Nanobody variants against an HD-GYP domain-containing protein

The nanobody covered a patch of helices and adjoining loops on an HD-GYP domain-containing protein from Pseudomonadota. Aromatic and aliphatic side chains made up much of this surface, with polar and charged ones around them. All structures and binding changes described here were predicted by computation, and none was observed in an experiment.

Target sequence: MMNKIAPTDGLQCAGCGMDIVISYIFDGRAWCSEECALREVELNKIRDSLNTSHLALTEALSAALDIRERNTGMHSKRVACHTLLMARHFSTDEEWLRQVYWGALLHDVGKIGIPDAILLKEGRLPTAEWALMRMHPEMGKKILANVPFMNDARQIVFSHHERYDGTGYPQKLAKDDIPLGARFFAIADTLDAITSDRPYRRAGSFKQAKSEIIAGTGTQFDPVAVDLFLSLEHELSETSRLKLTQPRFYKEGEIA

Starting nanobody sequence: DVQLVESGGGLVQPGGSLRLSCAASGFTFSSYVMGWFRQAPGKEREFIGAIFGDGSSVFYAISEKGRFTISRDNSKNTLYLQMNSLRPEDTAVYYCAKERKGHPVMDRSKVYWGQGTLVTVSS

In silico complex, binder last:
């Protein structure tokens, strides 16, 4: 509900940014007119609806890829949630945090382009088949190329196998040339891989994952990202133990 | 325009202390994550730590934990770095940084930077 109040020097409209002589108060902000406030409310509703739809579609796609690999559909969501947990400790930018989540969630989308005979093969892949498997980051980038709201997510998908020391693929990016979301993803992926049951191995402990992540500092993993992981040990251990799959784009108590 | 102006650098003896300030203007200071970096001669800029807008969370690189303290005063739009037990290896230009939309403070190539303040630790 909008309320008109007396003129207030120095106020700017929350919608259009114009200086206000007479302000309308809505949602705790000042607006130059009822029309401007109502327009912003409608834009926010549309934005929320789009974000909800984008999340639902991306999670459905991720689940479909997991089913093809004969998984439960939860690995990608867990990794994405862990990646997001680390990312939200460095930014309150919801748009960037959604990109990080989407990039982590869809990191393997390019595997849709890998033949079943290679994708589902037991044991080690011969050199030629491994070369094709290593193409899935590029295939994923191509699949996402026409999704205009996933520009940064696409770069995470493209780079999710890069190593901090520059020995990864496909571009052999090193250090800060690797998108930050991909640097966080690498740690989250290792955590989930160690702490989840596999066809040939029972889940390891969080302590085992921690040791592997520390051992990879400066080679596979960004040292600052490892420091972040260590500072969040309790929260990451809890989310890993509880197998949480609901994204949280905000720290507790923040308002979107 | 975003402006970040570092100050408080200078010459200090090993074991000494120094407090750096970063005066911020051109944005709602309390809404953004801010960070400190340093760059020693011939090296890349090194991340020191970051602090959330309300001061509720501070993250430090492990190598600097315990000697450096990041704080902010939102009423003065100022970010601080308290450095204790300084060593010759701490000689560097120190920069404050502000996150940019889509680019967290650790994304060195894309954040807003101050001009830096030189800290020299020598006897």
């Amino acid at each position: 509900m909008m309320n008109k109040i007396a003129p207030t020097d120095g106020l700017q409209c929350a919608g259009c940014g114009m200086d206000i002589v007479i302000s309308y108060i809505f949602d705790g902000r000042a607006w130059c007119s009822e029309e401007c406030a109502l327009r912003e409310v409608e834009l926010n509703k549309i934005r929320d609806s789009l974000n909800t739809s984008h999340l639902a579609l991306t999670e459905a796609l991720s689940a479909a890829l997991d089913i093809r690999e004969r998984n439960t559909g939860m690995h990608s969501k867990r990794v994405a949630c862990h990646t997001l947990l680390m990312a939200r400790h460095f930014s309150t930018d919801e748009e960037w945090l959604r990109q990080v989540y989407w990039g982590a969630l869809l990191h393997d989308v390019g595997k849709i382009g890998i033949p079943d005979a290679i994708l589902l093969k037991e044991g080690r892949l011969p050199t030629a088949e491994w070369a094709l498997m290593r193409m899935h980051p590029e295939m994923g980038k191509k699949i996402l190329a026409n999704v205009p709201f996933m520009n940064d997510a696409r770069q995470i998908v493209f780079s999710h196998h890069e190593r901090y020391d520059g020995t990864g693929y496909p571009q052999k990016l090193a250090k800060d040339d690797i998108p930050l979301g991909a640097r966080f993803f690498a740690i989250a992926d290792t955590l989930d891989a160690i702490t989840s049951d596999r066809p040939y191995r029972r889940a390891g402990s969080f302590k085992q994952a921690k040791s592997e992540i520390i051992a990879g500092t400066g080679t596979q993993f960004d040292p600052v990202a490892v420091d972040l992981f260590l500072s969040l040990e309790h929260e990451l251990s809890e989310t890993s133990r509880l197998k949480l799959t609901q994204p949280r784009f905000y720290k507790e108590g923040e308002i979107a | 325009d975003v402006q970040l102006v570092e100050s408080g650098g200078g010459l200090v003896q090993p074991g000494g202390s120094l407090r750096l300030s970063c005066a911020a203007s051109g944005f709602t200071f309390s809404s953004y994550v801010m960070g400190w970096f340093r760059q020693a001669p011939g090296k890349e800029r090194e991340f020191i730590g970051a602090i959330f807008g309300d001061g509720s969370s501070v993250f430090y690189a492990i190598s600097e934990k315990g000697r450096f303290t990041i704080s902010r005063d939102n009423s003065k739009n100022t970010l601080y770095l308290q450095m204790n037990s300084l060593r010759p290896e701490d000689t560097a230009v120190y920069y404050c940084a502000k996150e940019r939309k889509g680019h967290p403070v650790m994304d060195r190539s894309k954040v807003y930077w101050g001009q830096g303040t030189l800290v020299t630790v020598s006897s």

Residues were numbered sequentially along each chain, without an antibody numbering scheme. In the starting model, binder residues F47 (framework), F52 and F59 (CDR2), and P104 and M106 (CDR3) gathered around the target's F90. Each variant was made from, and compared with, the best design up to that point, called the template.

With R to D at position 100 and P to Y at position 104, predicted affinity fell sharply. In CDR3, R100 had no steady target contact, whereas P104 nestled against the target's F90, S91, W96 and L180. Tyrosine may have been too large there, but the variant could not be placed reliably, and the charge reversal may also have contributed.

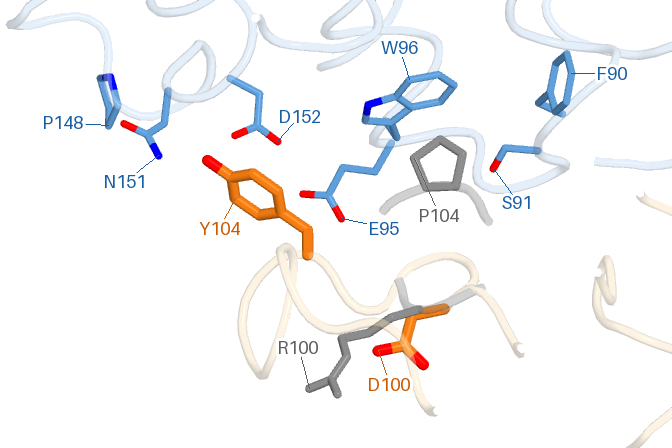
P to Y at position 104 and R to D at position 100, laid onto the template's pose near target F90, S91, E95 and W96, with old side chains gray, new ones orange and target residues blue. Only one of the repeated predictions is pictured each time, with dashes for its possible hydrogen bonds; the discussion ignores those that don't recur across predictions.

Changing R to N at position 108 was expected to lower affinity. This CDR3 arginine had rested against the target's D176 and formed a salt bridge with it. The new binding geometry was uncertain, but a short, neutral asparagine could not supply the same charge pairing.

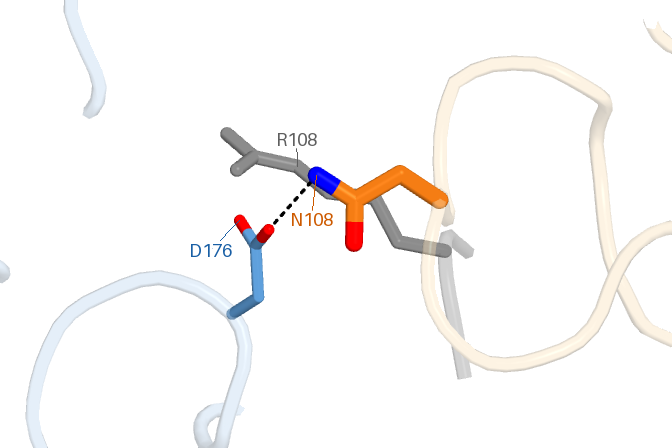
R to N at position 108, beside target D176.

The next change was G to W at position 102, and the result was a far looser predicted binder than the template. The CDR3 glycine had hydrogen-bonded through its backbone to the target's D93. No dependable complex emerged, though a bulky indole plausibly crowded that close approach.

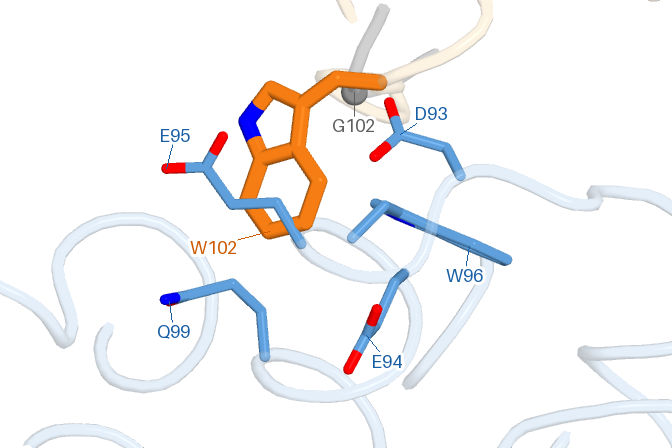
G to W at position 102, laid onto the template's pose near target D93, E95 and W96.

Binding was computed for R to G at position 108, and the change hurt it. Glycine removed the whole side chain that had paired with the target's D176. The pose was unresolved, but the similar result with asparagine suggested that arginine's charge and reach both mattered.

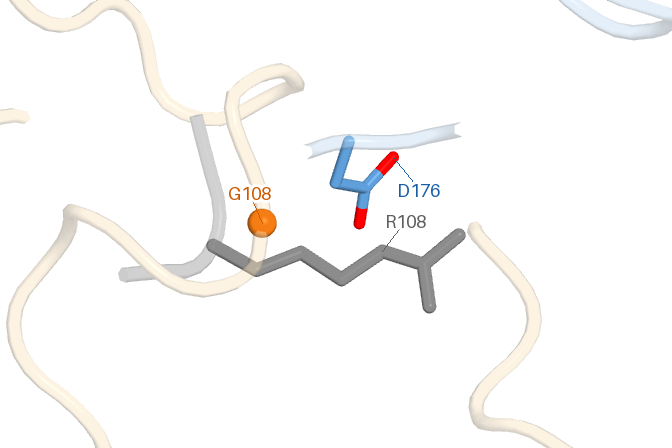
R to G at position 108, beside target D176.

The binder bearing K to V at position 101 fell far short of the template in predicted binding. K101, in CDR3, had formed a salt bridge with the target's E95. Valine lacked the charge and, being branched near the backbone, may also have strained the loop, although no trustworthy structure was available to show this.

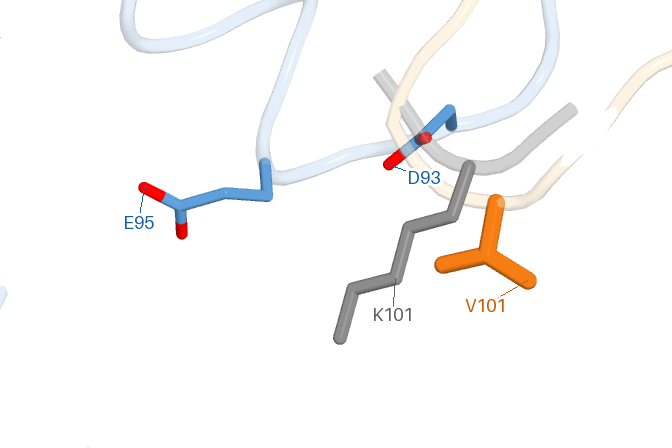
K to V at position 101, near target D93 and E95.

K to E at position 101 together with G to K at position 102 amounted to a large predicted impairment. The first change put a negative charge where the binder had faced the target's E95, and the second added a long side chain where its backbone had met the target's D93. Either could have been responsible, and the variant's placement remained unclear.

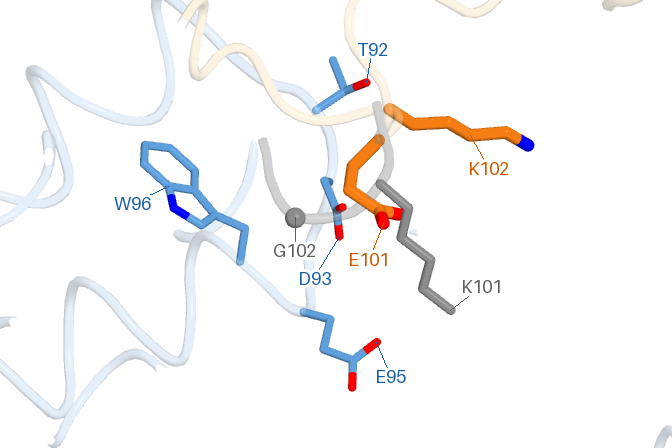
K to E at position 101 and G to K at position 102, laid onto the template's pose near target D93, E95 and W96.

Under K to P at position 101, modelled affinity moved downward, though less steeply than with valine. Proline likewise could not pair with the target's E95. Without a reliable pose, the contacts did not explain the milder penalty.

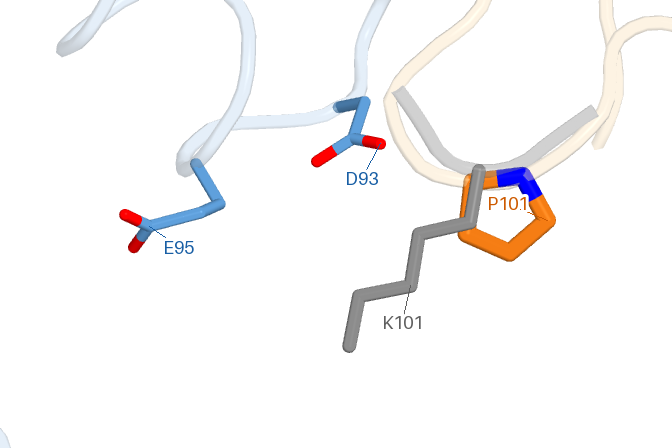
K to P at position 101, near target D93 and E95.

Combining V to M at position 33 with P to F at position 104 was expected to lower affinity greatly. V33, in CDR1, had only grazed the target's F90 and S91, which the binder's P104 also contacted. Enlarging both side chains may have overfilled the space, but no convincing complex was obtained and neither change was tested alone.

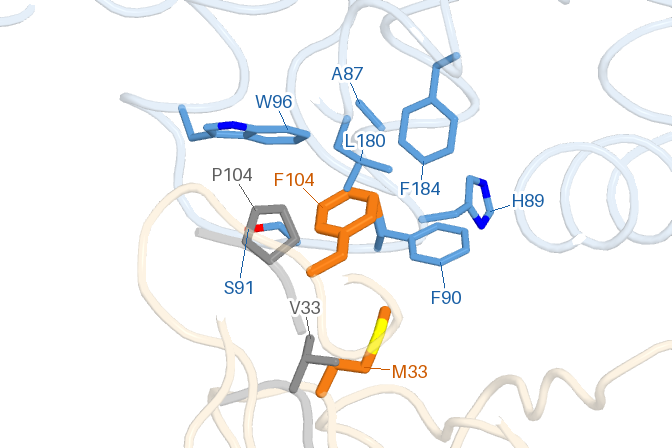
V to M at position 33 and P to F at position 104, near target F90, S91, W96 and L180.

Next came G to A at position 53, which gave a far tighter predicted binder than the template. The CDR2 glycine had made no lasting contact, and alanine only brushed the target's T92. Elsewhere, however, the binder's S31 gained a backbone hydrogen bond to T92, and its V33 and E99 settled against the target's S91. The methyl group may have restricted the backbone and helped seat the neighbouring loops. This variant became the template.

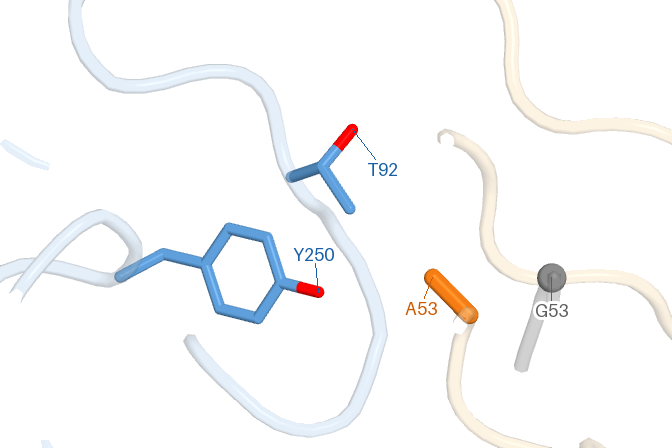
G to A at position 53, near target T92 and Y250.

Binding was modelled for P to A at position 104, and it suffered. Alanine still touched the target's F90 and W96 but no longer reached L180. The binder's H103 gained a backbone hydrogen bond to target S91 and its M106 met target F184, while its K101 lost the salt bridge to E95. These shifts suggested that proline both filled the site and shaped CDR3.

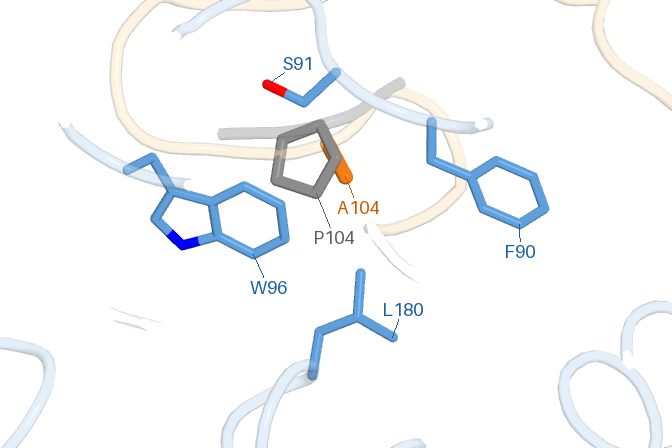
P to A at position 104, near target F90, S91, W96 and L180.

The binder bearing V to W at position 33 was predicted to underperform the template by a wide margin. Valine in this template lay against the target's F90 and S91, probably leaving too little room for tryptophan. The variant had no well-defined placement.

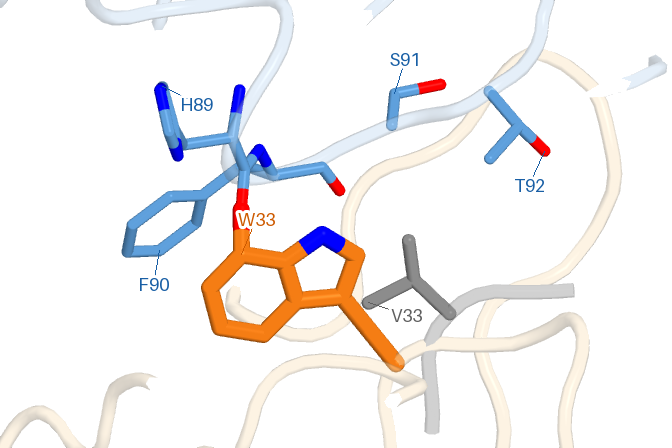
V to W at position 33, near target H89, F90, S91 and T92.

For F to G at position 59 with P to I at position 104, the prediction was a severe impairment. The binder's F59 had spanned the target's F90, V224, D227, L228 and S231. Glycine removed that aromatic cover, while isoleucine replaced the compact ring beside target W96 and L180. The complex was uncertain, and the two effects could not be separated.

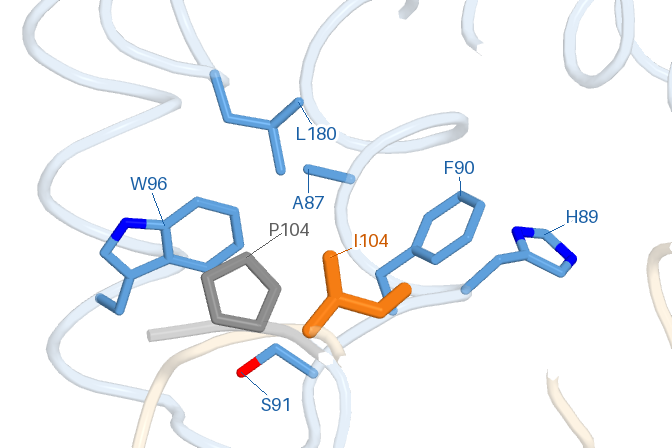
P to I at position 104, laid onto the template's pose near target F90, W96 and L180.

Under F to K at position 52 and M to L at position 106, predicted affinity hardly moved, and the template was kept. Position 52 traded faint contact with the target's R88 and H89 for equally faint contact with Y250. Leucine kept methionine's contact with target F90 but not with L180 or V224, and the binder's K101 lost its salt bridge. The contacts did not explain why these losses cost so little.

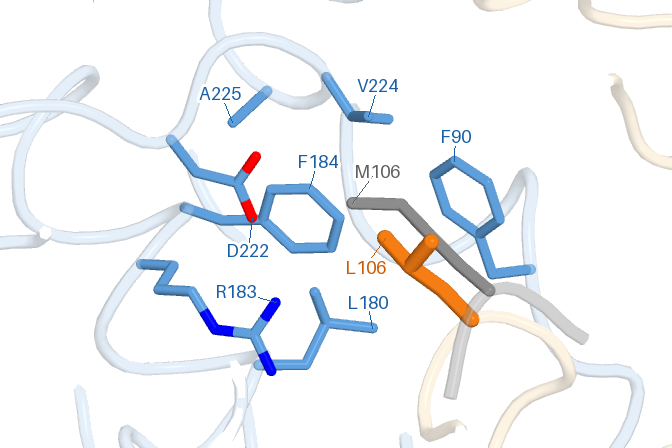
M to L at position 106, near target F90, L180, R183 and V224.

Changing V to T at position 33 was expected to reduce affinity sharply. Valine had pressed against the target's F90 and S91, whereas threonine only skimmed F90. The binder's F52 gained contact with F90, but its A50 lost that contact, and the hydrogen bonds from binder S31 and E99 to target T92 and S91 disappeared. Since the two side chains are similar in size, a hydroxyl without a partner was a plausible cause.

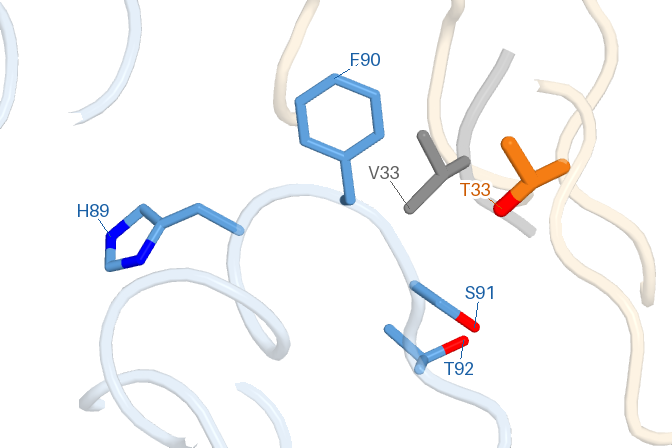
V to T at position 33, near target H89, F90, S91 and T92.

G to V at position 102 was evaluated next, and it produced a far looser predicted binder than the template. With no secure pose, the fate of the backbone hydrogen bond to target D93 was unknown. Every replacement here had fared badly, suggesting that the loop needed glycine's small size or its unusual backbone angles.

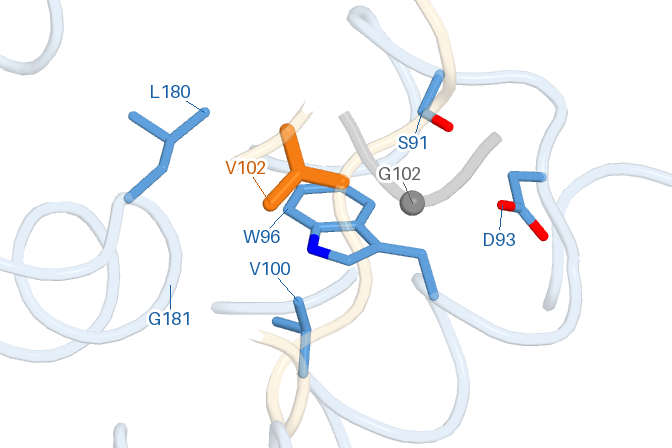
G to V at position 102, laid onto the template's pose near target S91, D93 and W96.

Binding was computed for V to N at position 33 with M to L at position 106, and the pair helped. Asparagine exchanged valine's packing for a hydrogen bond to the backbone of target F90, perhaps finding the partner that threonine had lacked. Leucine this time retained the contacts with target F90, L180 and V224. The binder's framework E44 gained a salt bridge to target K175, its F52 met F90, and its I62 met L230, while its S31 and E99 lost their hold on target T92 and S91. Neither change could be credited alone, and both joined A53 in the template.

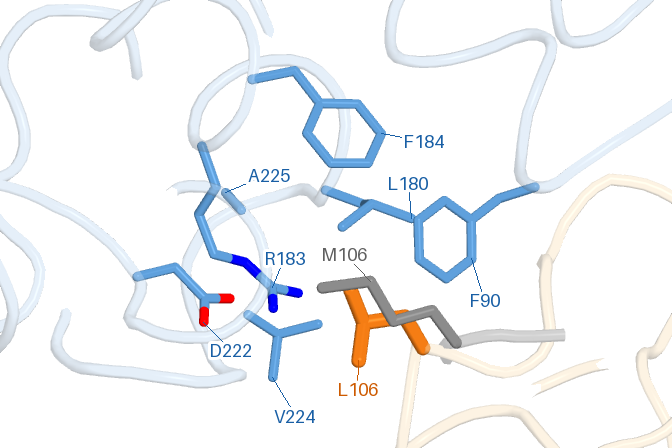
M to L at position 106, near target F90, L180, R183 and V224.

The binder bearing V to L at position 105 outperformed the template in predicted binding. This CDR3 valine had no consistent target contact, but the longer leucine reached F90, probably burying more of its ring. The binder's S57 gained a hydrogen bond to target K251 and its L106 a backbone hydrogen bond to target R183, while its G102 lost one to target W96. The change was kept.

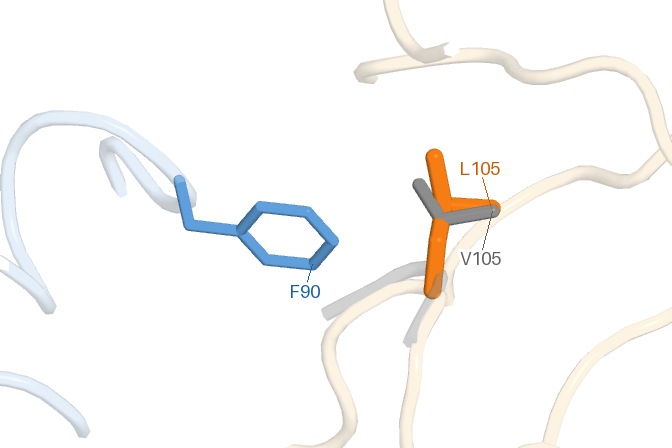
V to L at position 105, beside target F90.

The best design overall carried V to N at position 33, G to A at position 53, V to L at position 105 and M to L at position 106. It was predicted to bind far better than the start, and its interface was modelled with confidence.

Final nanobody sequence: DVQLVESGGGLVQPGGSLRLSCAASGFTFSSYNMGWFRQAPGKEREFIGAIFADGSSVFYAISEKGRFTISRDNSKNTLYLQMNSLRPEDTAVYYCAKERKGHPLLDRSKVYWGQGTLVTVSS

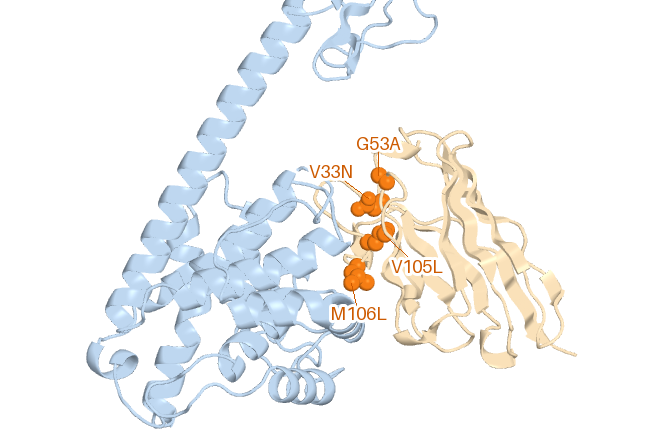
The whole final complex, with the target pale blue, the binder pale orange and the side chains that differ from the start shown as orange spheres.

Overall, the predictions favored a binder that enclosed the target's F90 and its nonpolar neighbours, using aromatic rings at positions 47 and 59, a compact proline at 104 and leucines at 105 and 106. The binder's F52 joined this cluster, although it appeared more tolerant of change. The predictions also favored alanine at 53, glycine at 102 beside target D93, arginine at 108 opposite target D176, and lysine at 101, even though its salt bridge did not always persist. Position 33 suited a modest side chain that either packed, as valine did, or found a hydrogen bond, as asparagine did alongside L106. The changes to avoid were added bulk at 33, 102 or 104, threonine at 33, trimming the proline at 104, and loss of the positive side chains at 101 and 108.